# Mutants of a nanobody against a Lacticaseibacillus DUF2187 domain-containing protein

Target: MDAITRDAIVACAANGNMEHDFIGQVVKVYENSALVQILEHHADDRMNARELLHQVVISLRQMTVMTPGRPAEEEAAEALESVG

Starting nanobody (both chains numbered sequentially): QVQLQESGGGLVQAGGSLRLSCAASGSKFGLPYMGWYRQAPGKEREFVAGIAISGRTKYADSVKGRFTISRDNAKNTVYLQMNSLKPEDTAVYYCAVNLSSDYDEIHFEESEMDYWGQGTQVTVSS

This is the structural model for those sequences.
Amino acid sequence: MDAITRDAIVACAANGNMEHDFIGQVVKVYENSALVQILEHHADDRMNARELLHQVVISLRQMTVMTPGRPAEEEAAEALESVG
Amino acid sequence: QVQLQESGGGLVQAGGSLRLSCAASGSKFGLPYMGWYRQAPGKEREFVAGIAISGRTKYADSVKGRFTISRDNAKNTVYLQMNSLKPEDTAVYYCAVNLSSDYDEIHFEESEMDYWGQGTQVTVSS
């Protein structure tokens, strides 16, 4: 089970903002969710993706890592450095 | 402002193999569609193979079973493994990307590609 970290490519489950599953890339990780750049989506979600400006906050529980992102150790180090 | 760098071309005898690579730089995010096209002297450029960020692939009929496309999403790099090469595979091979986010096989069409590489020569001697 790969950690969800910045730059990971993730399969995301449909939710209230996207009617179908989609592929995204993690931009920023929060405690229980992540901001995801929408990379590939069902054609029926074209307008939904456009309205979201191709970025959506989605629960970590609704995503599965397809391609690992930054190592968890590197992500943790960057989180400590971003005090502010 | 995506930049594409092909490598791996060269001279090979019929029946041989080559592996082409194309590294993309200048993109903040993973590239939705990456593909390979080729142009033989005096002919129109033609589709060879394409791969979506999801892993879905498409091949031209002339290369099915001989060529395999793959990608390394962490490196934004696409590969073309070319086996059982024939003289008719001789061409300049181009890497291309399409930034469209909705899935449709139309996005592998030449006219839909947003960025192109400079090409790498593949020559298959008989």
């Amino acid at each position: 089970m790969d950690a969800i970290t910045r730059d990971a490519i993730v399969a995301c489950a449909a939710n209230g903002n996207m009617e179908h599953d989609f592929i995204g890339q993690v931009v920023k990780v929060y405690e229980n969710s992540a901001l995801v750049q929408i990379l590939e989506h069902h054609a029926d979600d074209r307008m939904n993706a456009r309205e979201l400006l191709h970025q959506v906050v989605i629960s970590l529980r609704q995503m599965t890592v397809m391609t690992p992102g930054r190592p968890a150790e590197e992500e943790a180090a960057e989180a400590l450095e971003s005090v502010g | 402002q995506v930049q594409l760098q092909e490598s791996g071309g060269g001279l090979v005898q019929a029946g041989g193999s080559l592996r082409l690579s194309c590294a993309a730089s200048g993109s903040k995010f993973g590239l939705p569609y990456m593909g390979w096209y080729r142009q033989a002297p005096g002919k129109e450029r033609e589709f060879v193979a394409g791969i979506a960020i999801s892993g879905r692939t498409k091949y031209a009929d002339s290369v099915k079973g001989r060529f395999t496309i793959s990608r390394d999403n962490a490196k934004n790099t696409v590969y073309l493994q070319m086996n059982s090469l024939k003289p008719e595979d001789t061409a300049v091979y181009y890497c291309a990307v399409n930034l469209s986010s909705d899935y449709d096989e139309i996005h592998f069409e030449e006219s839909e590609m947003d960025y192109w590489g400079q090409g790498t020569q593949v020559t298959v001697s008989s």

Nothing was assayed; all structures and effects on binding are computed predictions.

## 1. S100→E

S100→E replaced a CDR3 serine that grazed target L39. With this change present, the binder's hold on the target was predicted to stay about the same. The glutamate only brushed target R50, and small gains elsewhere came with the loss of a hydrogen bond from binder S101 to target H41. The starting design was kept.

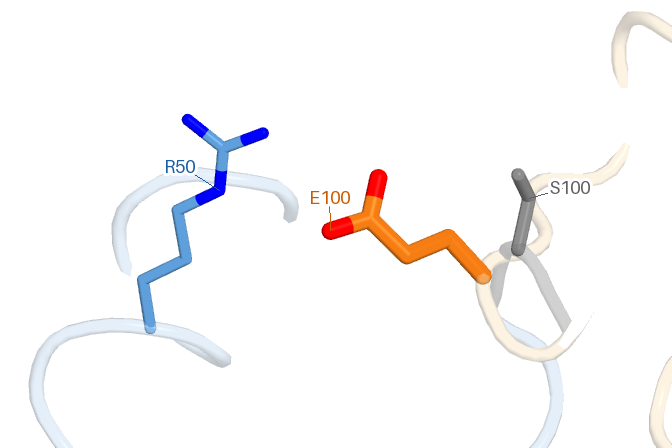
S100→E near target R50, with the old side chain gray, the new one orange and target residues blue. The close-ups each come from a single predicted structure, whose polar contacts are dashed; the discussion ignores those that don't recur across predictions.

## 2. S101→K

Binder S101 in CDR3 paired backbones with target H41 and also hydrogen-bonded to target H41 and H54. In the model, S101→K left the binder about as sticky as before. Lysine lay against target L39 and H54 and kept a backbone bond to H41, suggesting that the serine hydroxyl was dispensable. The change was not retained.

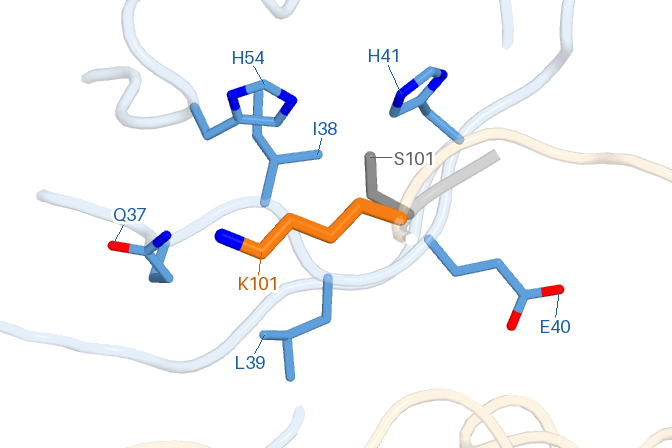
S101→K with target L39, H41 and H54.

## 3. G30→F

G30→F added a ring to a CDR1 glycine whose backbone bonded to target Q25. In silico, affinity declined relative to the starting design. The bond survived and the ring reached target D7, I9 and Q25, but binder F29 lost target V27. The added bulk may have displaced this neighbor.

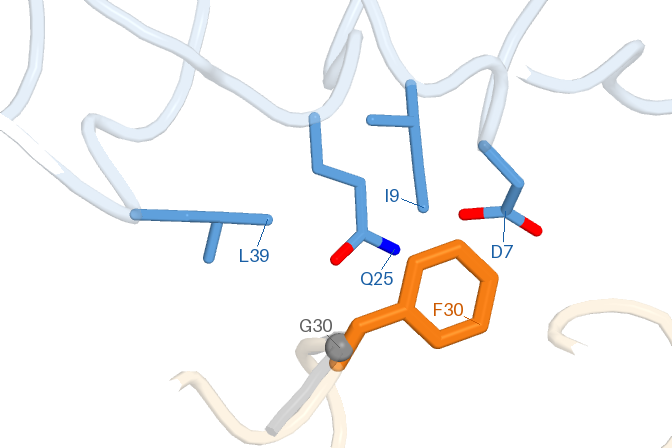
G30→F with target D7, I9 and Q25.

## 4. D102→F

Binder D102 in CDR3 formed a salt bridge with R46, on a target helix. When D102→F was introduced, the predicted verdict for binding was improvement. The ring rested on target H41, A43 and R46, and this broader contact probably outweighed the lost charge pair. The mutant became the best design so far.

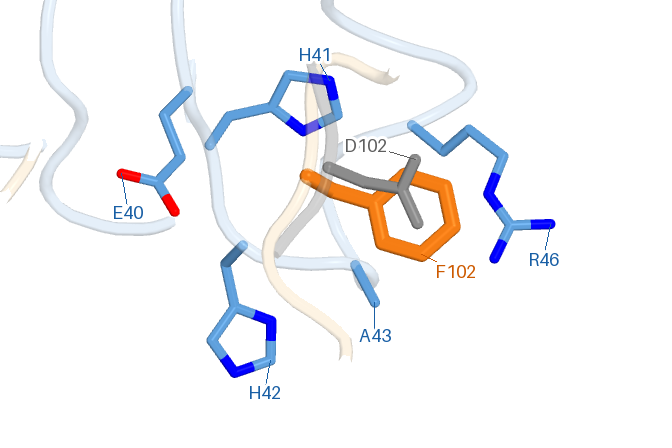
D102→F with target H41, A43 and R46.

## 5. F29→W + A52→L + S101→A

Binder F29 lay on target strand residues V27 and Q37, A52 in CDR2 grazed target E40, and S101 bonded to target H41 and H54. With F29→W + A52→L + S101→A, predicted engagement was greatly enhanced.

Tryptophan also covered target Q25 and L39, leucine leaned on E40, and alanine preserved the backbone pairing with H41. Binder P32 and I53 gained target L39 and I23, respectively, and binder Y103 bonded to the backbone of target D21. Wider nonpolar contact was a plausible cause, though no single change could be credited. All three were carried forward.

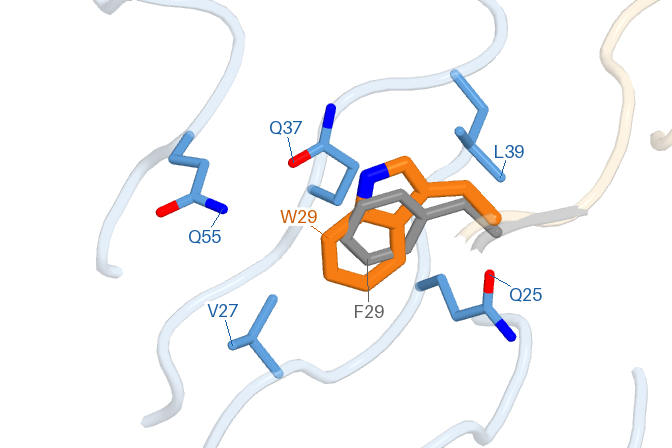
F29→W with target Q25, V27, Q37 and L39.

## 6. F102→I

F102→I replaced the ring lying on target H41, A43 and R46. The binder's predicted hold loosened sharply. Isoleucine touched the same residues, but binder Y103 lost its bond to target D21 and its packing on H41, and binder D104 lost its packing on target H42. Branching close to the backbone may have disturbed CDR3.

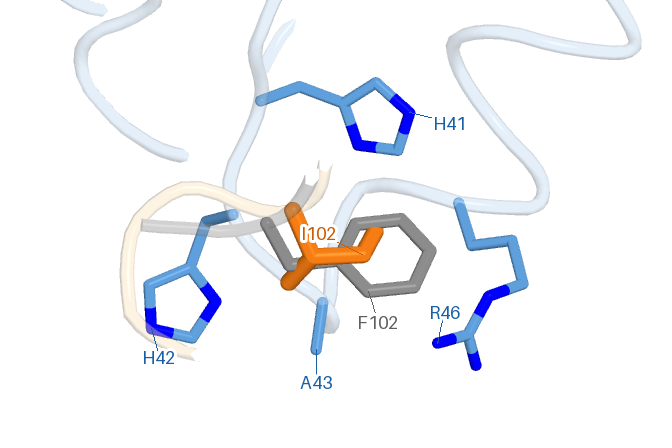
F102→I with target H41, H42, A43 and R46.

## 7. W29→F + G30→A + F102→D

Binder W29 covered target Q25, V27, Q37 and L39, G30 bonded to Q25, and F102 lay on H41, A43 and R46. In the model, W29→F + G30→A + F102→D made the binder less sticky. Alanine kept the backbone bond, but phenylalanine missed L39, aspartate touched only A43, and binder Y103 lost target D21. Undoing two earlier changes probably contributed, leaving the alanine's effect unresolved.

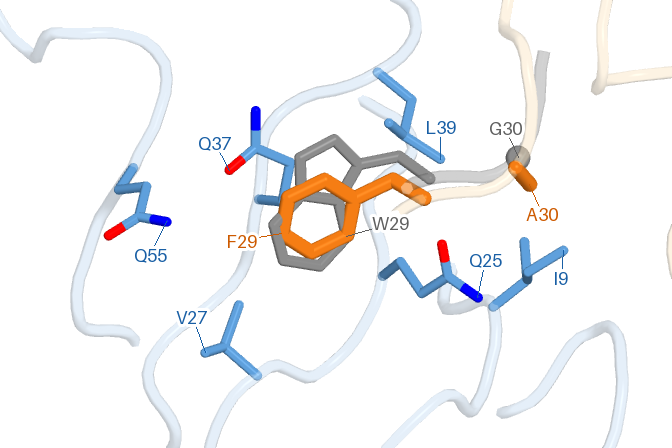
W29→F + G30→A with target Q25, V27, Q37 and L39.

## 8. L52→R

L52→R put a positive charge on the CDR2 residue resting against target E40. Computed affinity fell far below that of the best design so far. Arginine formed a salt bridge with E40, but binder I53 and S54 lost target I23, and binder W29 lost target L39. Despite some new contacts with L39, accommodating the long side chain apparently cost more than the charge pair returned.

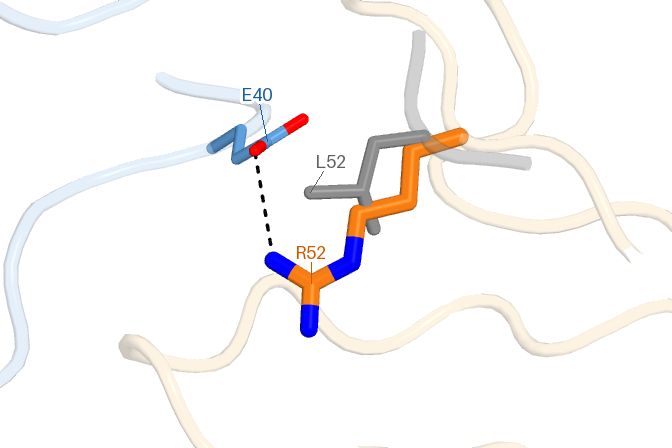
L52→R with target E40.

## 9. Y103→L

Binder Y103 in CDR3 lay along target E40, H41 and H42, paired backbones with H41, and bonded to the D21 backbone. For Y103→L, the predicted verdict was severe impairment. Leucine kept the pairing and reached target F22 and I23, but lost D21 and H42. This polar site appeared to suit a ring tipped with a hydroxyl.

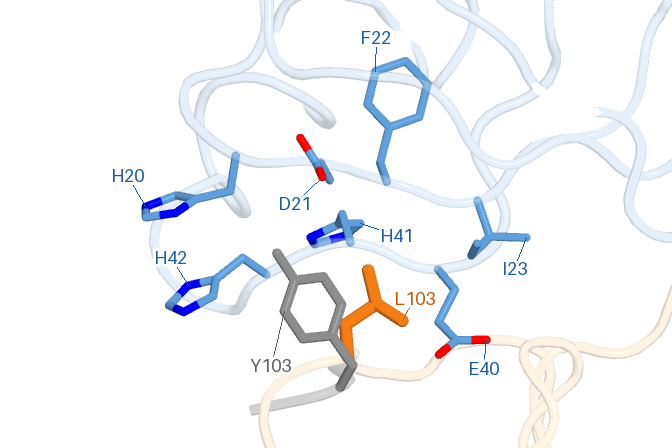
Y103→L with target D21, F22, I23 and E40 to H42.

## 10. P32→I + F102→L + E105→P

Binder P32 in CDR1 touched target L39, F102 lay on H41, A43 and R46, and E105 in CDR3 grazed A43. With P32→I + F102→L + E105→P, predicted engagement was greatly impaired. The model found no reliable binding arrangement, so contacts offered no explanation. Removing one proline and adding another may have reshaped both loops.

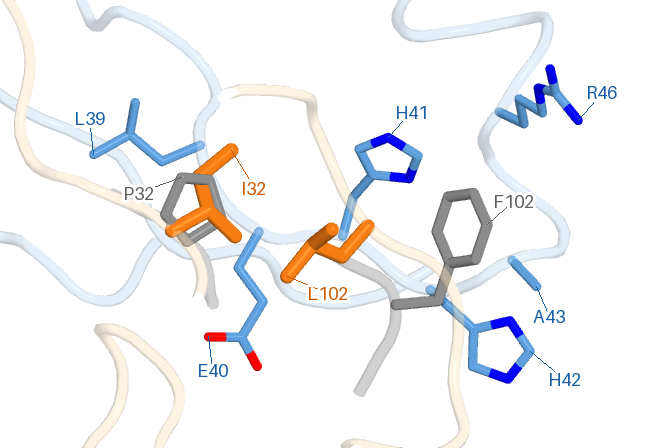
F102→L + P32→I with target L39, H41, A43 and R46.

## 11. P32→R + F102→Y + Y103→I

P32→R + F102→Y + Y103→I altered the binder residues contacting target L39, the H41/A43/R46 patch, and D21 plus E40 to H42, respectively. The predicted hold became far looser. The binder could not be placed with confidence. Losing Y103 was a plausible contributor, given mutant 9, but the changes were not separated.

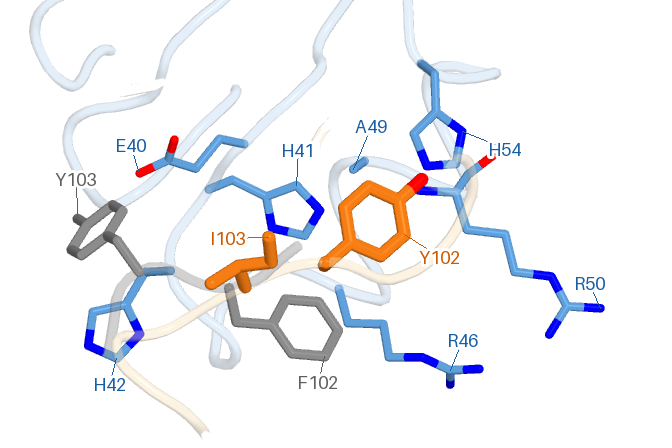
F102→Y + Y103→I laid onto the earlier design's pose, with target E40, H41, H42 and R46.

## 12. I53→A

Binder I53 in CDR2 sat against target I9, I23 and E40. In the model, I53→A rendered the binder far less sticky. No dependable pose emerged. A methyl group was probably too small to cover the two target isoleucines, implicating this position as a hydrophobic anchor.

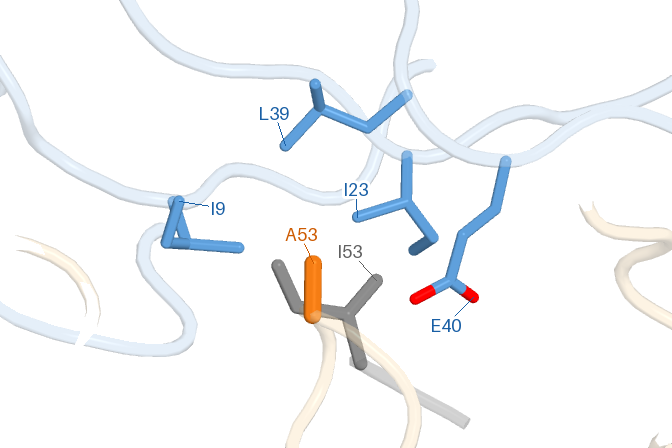
I53→A with target I9, I23, L39 and E40.

## 13. W29→M + P32→L + L52→H

Binder W29 spanned target Q25, V27, Q37 and L39, while P32 touched L39 and L52 touched E40. In silico, W29→M + P32→L + L52→H lowered affinity steeply. The pose was again uncertain, as with both earlier replacements of P32. The proline may have shaped CDR1, but it was never changed alone.

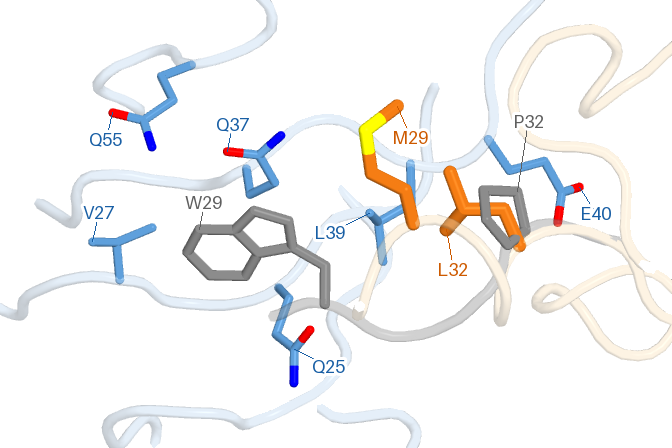
W29→M + P32→L laid onto the earlier design's pose, with target Q25, V27, Q37 and L39.

## 14. G30→R + S100→T + Y103→R

Binder G30 bonded to target Q25, S100 grazed L39, and Y103 linked D21 with E40 to H42. For G30→R + S100→T + Y103→R, the predicted verdict was impairment. R30 reached target I9, T100 skimmed L39 and H54, and R103 kept the tyrosine's contacts except the D21 bond. That loss or the bulk at binder position 30 could have been responsible.

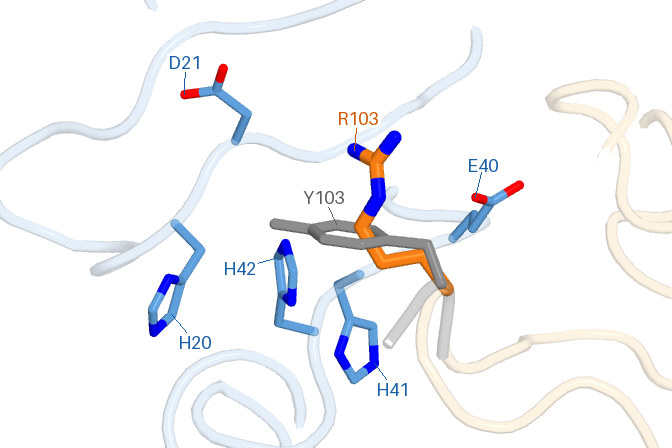
Y103→R with target D21, E40, H41 and H42.

## 15. F102→E

F102→E placed an acid where the ring had rested on target H41, A43 and R46. Predicted engagement was essentially preserved. Glutamate lay against H41 and A43 and formed a salt bridge with R46. Being longer than aspartate, it could apparently supply both packing and charge pairing. F102 was retained.

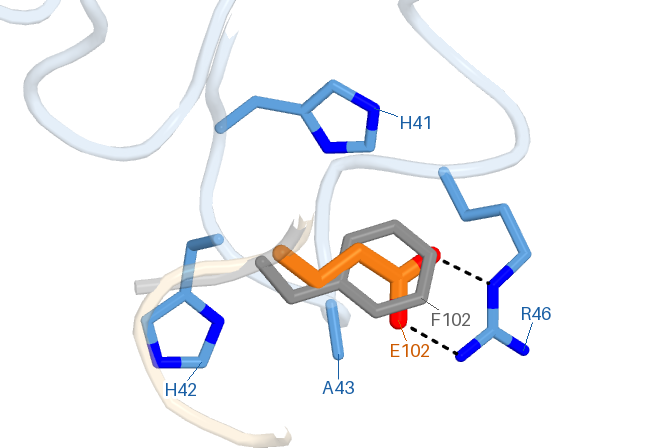
F102→E with target H41, A43 and R46.

## 16. G30→L + S100→G + F102→S

Binder G30 bonded to target Q25, S100 grazed L39, and F102 covered H41, A43 and R46. With G30→L + S100→G + F102→S, the predicted hold loosened greatly. Leucine reached target I9 while binder I53 lost I9 and E40, glycine barely met R46, and serine touched only H41. Crowding of CDR2 and thinner CDR3 contact may both have contributed.

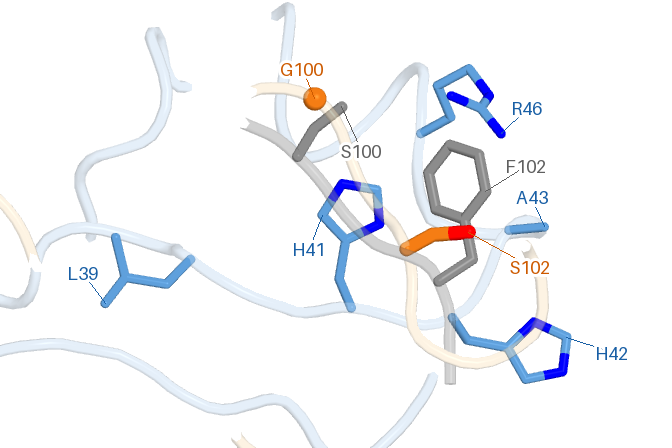
F102→S + S100→G with target L39, H41, A43 and R46.

## 17. G30→A + I53→V + S100→E

Binder G30 bonded to target Q25, I53 sat on I9, I23 and E40, and S100 grazed L39. In the model, G30→A + I53→V + S100→E made the binder stickier.

Alanine kept the backbone bond, and valine kept isoleucine's partners while adding target L39, which binder W29 lost. Glutamate hydrogen-bonded to target H41 and lay against H41 and H54. It had made no such contacts in mutant 1, so its role seemed to depend on its surroundings. All three changes were kept, and their separate effects remained unknown.

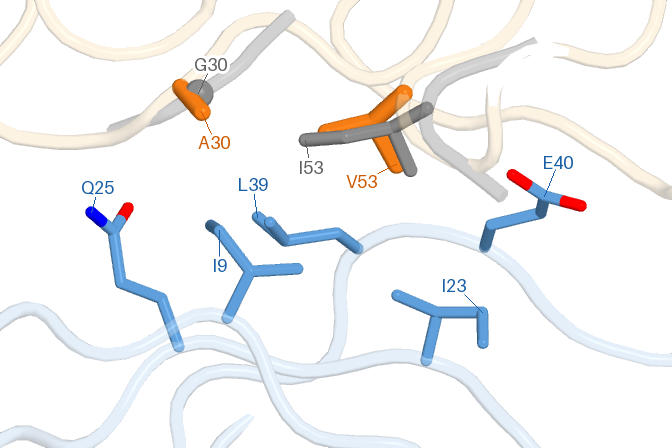
I53→V + G30→A with target I9, I23, Q25, L39 and E40.

## The best design and what the predictions favored

Mutant 17 was the best overall, with a confidently modelled interface and far stronger predicted binding than the start. It carried F29→W + G30→A + A52→L + I53→V + S100→E + S101→A + D102→F.

Final nanobody: QVQLQESGGGLVQAGGSLRLSCAASGSKWALPYMGWYRQAPGKEREFVAGILVSGRTKYADSVKGRFTISRDNAKNTVYLQMNSLKPEDTAVYYCAVNLEAFYDEIHFEESEMDYWGQGTQVTVSS

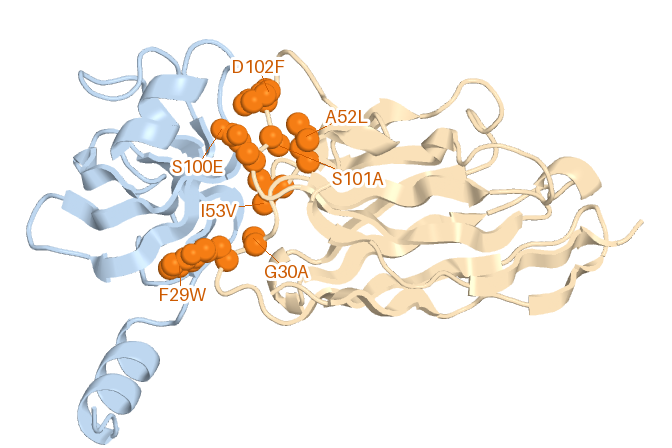
The final complex, with the target pale blue, the binder pale orange and side chains that differ from the start as orange spheres.

On the target's strands, the predictions favored nonpolar coverage: a large aromatic at binder position 29 over target Q25, V27 and Q37, leucine at 52 against E40, and valine or isoleucine at 53 on I9 and I23. The best designs kept a small residue at 30, bonded through its backbone to target Q25, and proline at 32 against L39.

Along the target loop from H41 to A43, they favored backbone pairing with H41 through binder positions 101 and 103, with alanine sufficient at 101 and tyrosine at 103 reaching target D21. Binder position 102 suited phenylalanine or glutamate, both spanning target H41, A43 and R46. In the final design, binder E100, D104 and E105 added polar links to target H41, H42 and R46, respectively.

The predictions disfavored bulk at binder position 30, arginine at 52, alanine at 53, isoleucine or short side chains at 102, and replacement of Y103 or, less certainly, P32. A new contact or salt bridge was no predicted advantage where neighboring residues lost their own packing.